Mutating a Minibinder Against Antitoxin

The target was Antitoxin, with the sequence: MRVELVTTLKRQATKILADLHISKEPVLITEHGQPSAYLVDVDDYEFMQQRMAILEGVARGEQAIKNGNTFSNQDAKDKMSKWLK

The starting binder was: SEEERDKKIFGEFFKIVKEFDKKKGKSKEDKKEFVEKLIKLVNKTKASEKLITIMVYIAEDFLN

Co-folded model of the target and the binder:
């Protein structure tokens, strides 16, 4: 995690944002030596909001696998075709 | 190896999921495109049934 002062953000906002969008590494902004805010790439933030759906899907899939209930290639395509309706 | 193939397939799957997740409003056309790309991925790869099962459940959660 990168750490920057709020005064550095004021002087170099464009550079900090450009580097953030390239590296995807969050930036901790500090004020008076105290944590104040995180800058996070907007696409990464939006994907993080969907993280619960991913974890729930993995959990349900792993449970199905443990129970011996897997999708064949054809079963998966049949199910996906129903989603097109 | 099978593990390497599955990692590559899952990487392609997550590209499709991220692309769909970025759509504003997620229209019926966006959902159709998402599902069609998933079907193409399953058709062109020999993913294990375990991987396919996980992908189906993840995709279902993004559609709901």

Every structure and binding outcome described here was predicted by computer rather than measured.

1. Y57K replaced a tyrosine in binder helix 3 that lay against target G57, R60, G61, A64 and F71. The prediction classed the variant as affinity-neutral. Lysine kept only G61 and F71, suggesting that the ring's broad coverage was dispensable.

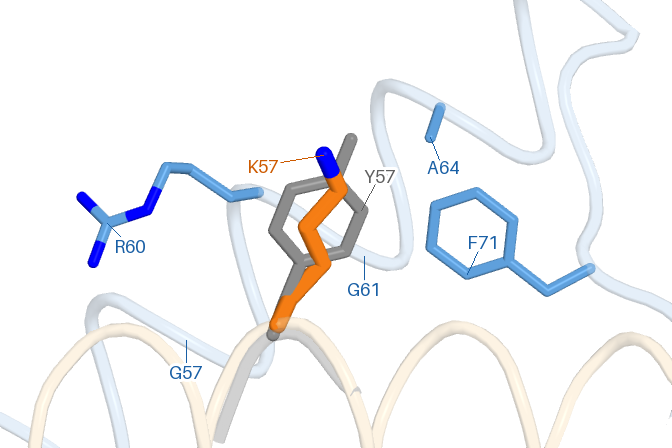
Y57K, with the old side chain in gray, the new one in orange, and target G57, R60, G61, A64 and F71 in blue. Each close-up shows one of several predicted models, with close polar atoms joined by dashes; the discussion ignores those that don't recur across predictions.

2. Y57H put a smaller ring in place of the same tyrosine. Introduced into the binder, it roughly conserved predicted affinity. Histidine touched target G57, R60 and G61 but not A64 or F71, again implying that partial coverage sufficed.

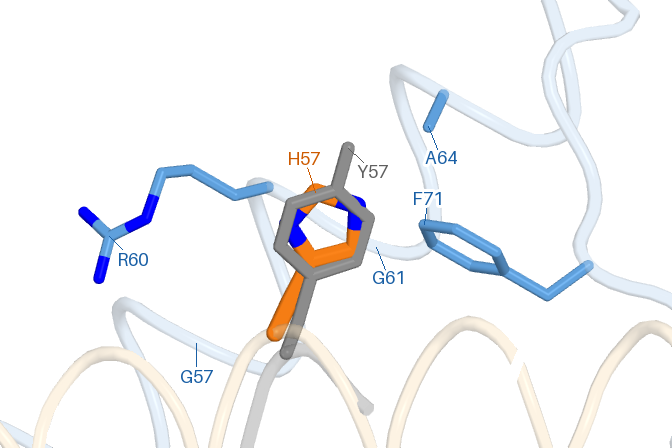
Y57H beside target G57, R60, G61, A64 and F71.

3. V42E placed a charge in helix 2, where valine touched target K77 and M80. Under this mutation, computed affinity hardly moved. Glutamate instead hydrogen-bonded to target N73, while binder L38 and I39 also lost target M80. Polar gains may have offset the lost hydrophobic contact.

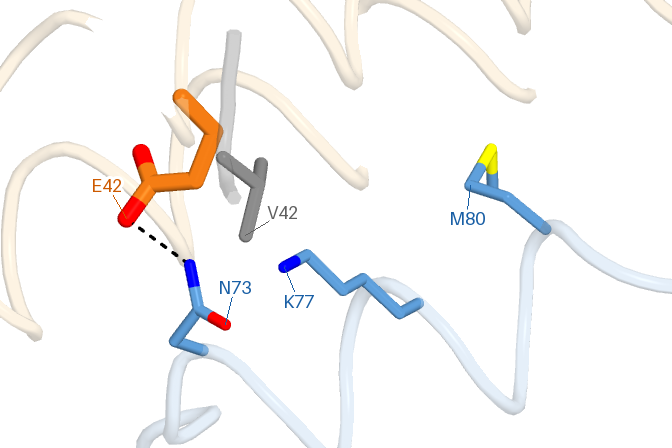
V42E with target N73, K77 and M80.

4. L38F changed a helix 2 leucine that rested on target M80. Swapped into the running best, still the starting design, it boosted predicted binding and was carried forward. Phenylalanine also met M80. Elsewhere, binder K31, N43 and I52 gained contacts with target W83, N73 and S72, respectively, while binder V42 and V56 lost some of theirs. The benefit may have come from a resettling of the interface rather than from the ring itself.

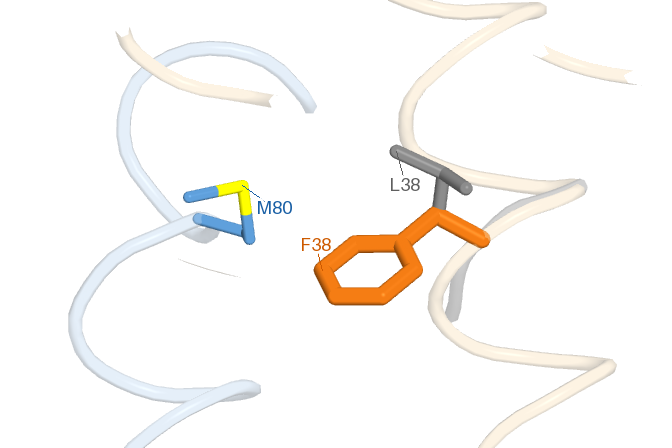
L38F next to target M80.

5. I58L altered the branching of a helix 3 side chain that touched target I54 and G57. It was predicted to weaken binding and was dropped. Leucine kept target I54, but both it and binder Y57 lost target G57. Glycine leaves a shallow hollow on a helix, which isoleucine probably fitted more closely.

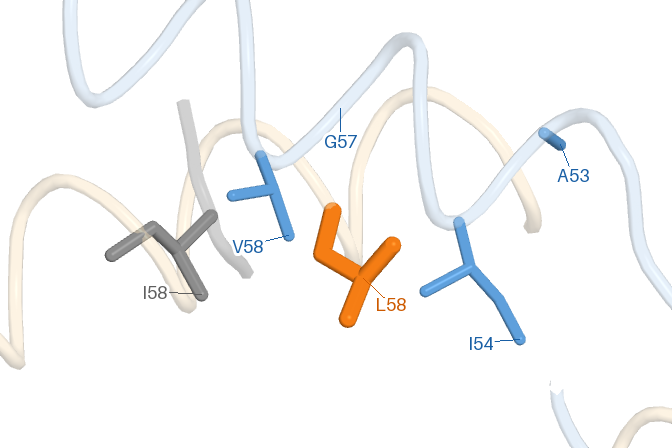
I58L with target A53, I54, G57 and V58.

6. I39Y enlarged a helix 2 residue that lay against target K77 and M80. Modelled binding was worse under this mutation, so isoleucine stayed. Tyrosine kept those contacts, reached target L84 and hydrogen-bonded to the target backbone at K77 and S81. However, binder V35 lost target W83, and binder D21 lost target Q50. Accommodating the ring may have cost more than its new bonds repaid.

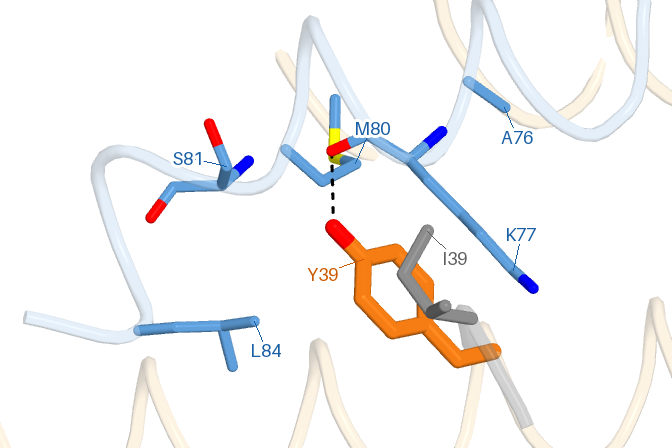
I39Y among target A76, K77, M80, S81 and L84.

7. D61M replaced a helix 3 aspartate that formed a salt bridge with target R60, hydrogen-bonded to the backbone of target G57 and sat near the negatively charged target E56. The prediction classed it as affinity-enhancing, and it joined L38F in the running best. Methionine lay along target A53, E56 and R60. Relieving charge repulsion and covering the nonpolar parts of those side chains likely outweighed the lost polar bonds.

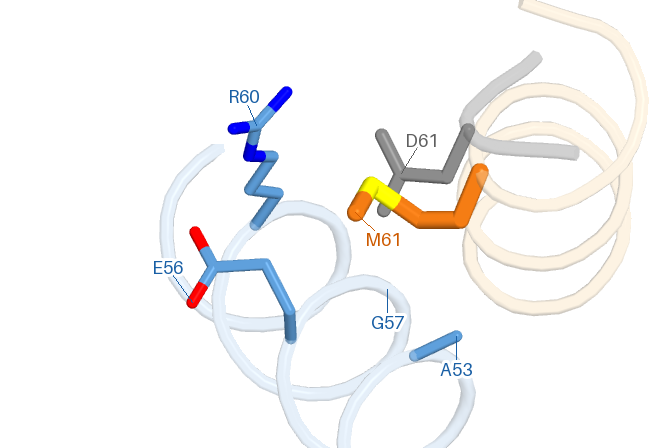
D61M with target A53, E56, G57 and R60.

8. N64Q lengthened the binder's terminal loop residue, which only grazed target W83. Once introduced, it left predicted affinity about the same. Glutamine found no lasting partner on the target, and the original contact had probably contributed little.

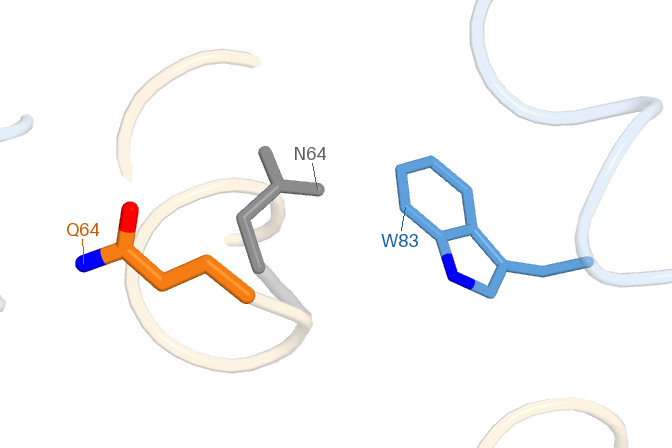
N64Q and target W83.

9. T53W replaced a helix 3 threonine that nestled against target I65, T70 and F71 and hydrogen-bonded to the F71 backbone. Under this mutation, computed affinity fell sharply, and threonine was retained. The variant could not be placed reliably on the target, so its contacts were unknown. Tryptophan lacks threonine's hydroxyl and was probably too bulky for the site.

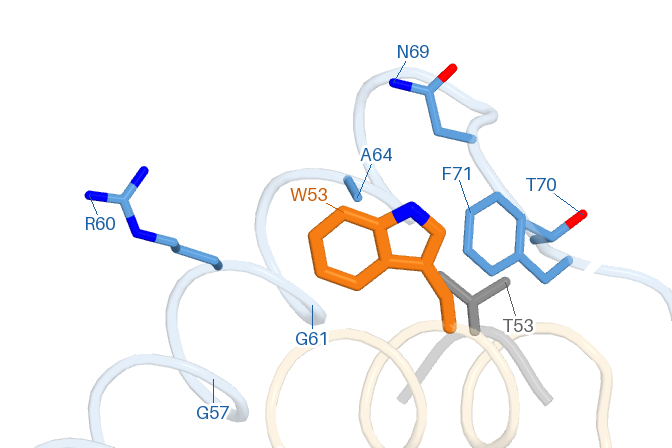
T53W with target G57, R60, G61, A64, N69, T70 and F71.

10. E49Y changed a helix 3 glutamate that hydrogen-bonded to target T70 and touched target F71 and S72. Swapped into the running best, it did not appreciably alter predicted binding. Tyrosine kept F71 and S72 but lost the hydrogen bond, which was perhaps worth little or was compensated by contact with the ring.

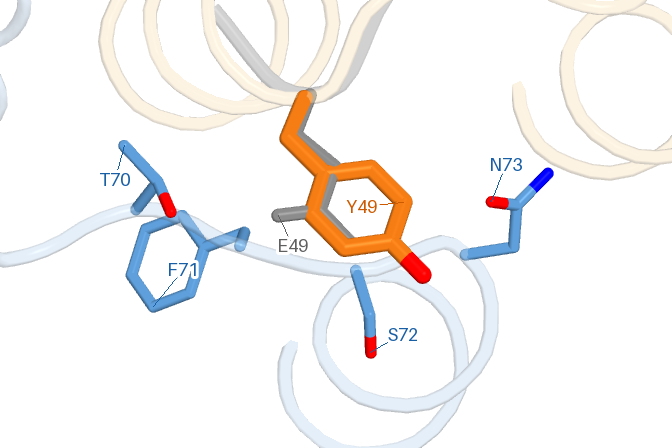
E49Y beside target T70, F71, S72 and N73.

11. F14L trimmed a helix 1 phenylalanine that touched target I54. It was predicted to strengthen binding and was kept alongside L38F and D61M. Leucine held the same contact, while binder K18 reached target Q50 and the binder's own I54 reached target E62. The smaller side chain may have let the helices settle closer to the target.

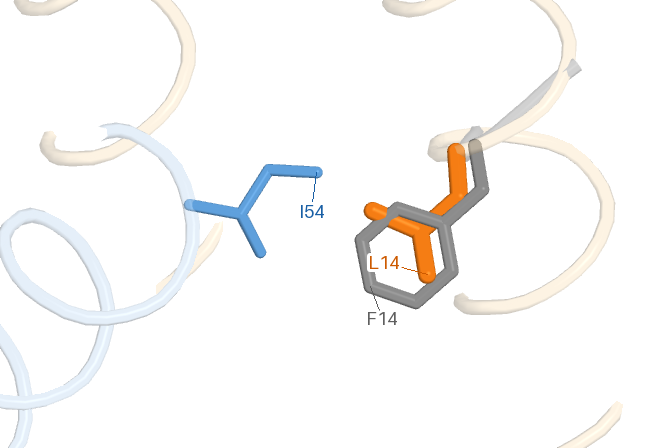
F14L next to target I54.

12. N64I put a hydrophobic residue at the binder's terminus, where asparagine now rested on target W83. Introduced into the binder, it largely conserved modelled affinity. Like glutamine, isoleucine made no persistent contact, suggesting that the interface did not depend on this position.

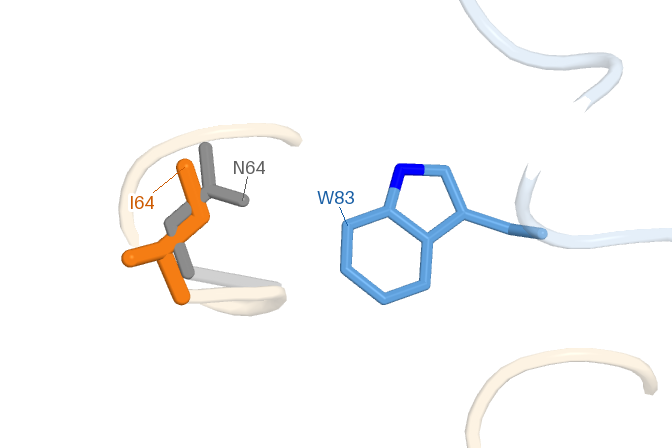
N64I and target W83.

13. K31M removed the charge from a helix 2 residue that leaned on target W83. Under this mutation, predicted affinity stayed about level. Methionine also met W83, although binder L63 lost target M80. A long, flexible side chain seemed sufficient against the tryptophan ring, charged or not.

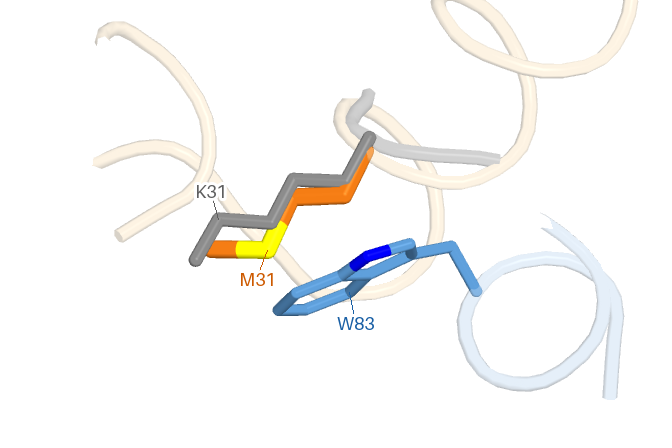
K31M beside target W83.

14. L63M replaced a leucine at the end of helix 3 that touched target M80 and W83. Placed in the running best, it made little difference to computed binding. Methionine kept only W83, so reaching M80 from here appeared optional.

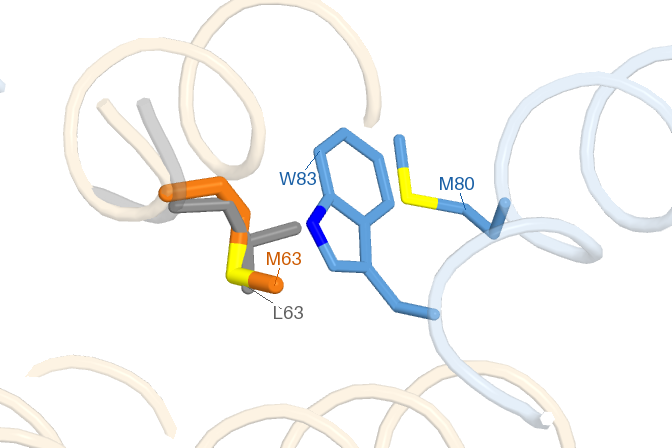
L63M with target M80 and W83.

15. N43D added a negative charge in helix 2, where asparagine hydrogen-bonded to target N73 and K77. It was predicted to leave binding essentially unchanged. Aspartate kept the bond to N73 and formed a salt bridge with K77. The cost of stripping water from a charged group may have cancelled the added attraction.

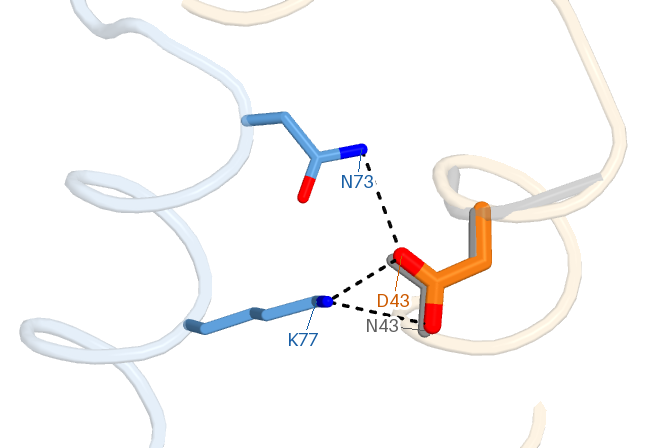
N43D with target N73 and K77.

16. F38I exchanged the helix 2 phenylalanine lying on target M80 for a branched aliphatic residue. Predicted binding was largely unaffected, and phenylalanine stayed. Isoleucine still touched M80, while binder I39 traded target M80 for L84. An aromatic ring thus seemed unnecessary, though the contacts did not explain why leucine had done less well.

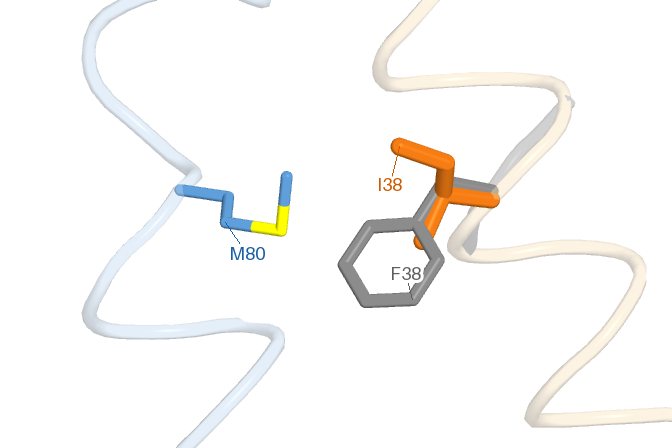
F38I next to target M80.

The best design overall combined F14L, L38F and D61M. It had a confidently modelled interface and was predicted to bind far better than the start.

Its sequence was: SEEERDKKIFGEFLKIVKEFDKKKGKSKEDKKEFVEKFIKLVNKTKASEKLITIMVYIAEMFLN

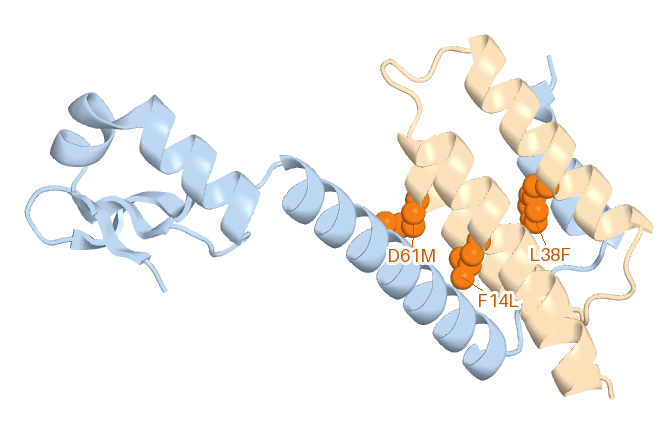
The final complex, with the target in pale blue, the binder in pale orange and the side chains that differ from the start as orange spheres.

The predictions favored a binder that laid closely fitting, mostly nonpolar side chains along the target's helices. Against the target stretch from A53 to R60, they preferred leucine over phenylalanine at binder position 14, isoleucine over leucine at 58 and methionine over aspartate at 61. Around target M80, they favored phenylalanine or isoleucine at binder position 38 and isoleucine over tyrosine at 39. At the target loop between these patches, they favored the small binder T53, with its hydrogen bond to the backbone of target F71.

Binder positions 31, 42, 43, 49, 57, 63 and 64 tolerated the mutations tried, and new hydrogen bonds or salt bridges did not guarantee better predicted binding. The predictions argued against bulky rings at binder positions 39 and 53, altered branching at 58, and a negative charge beside target E56.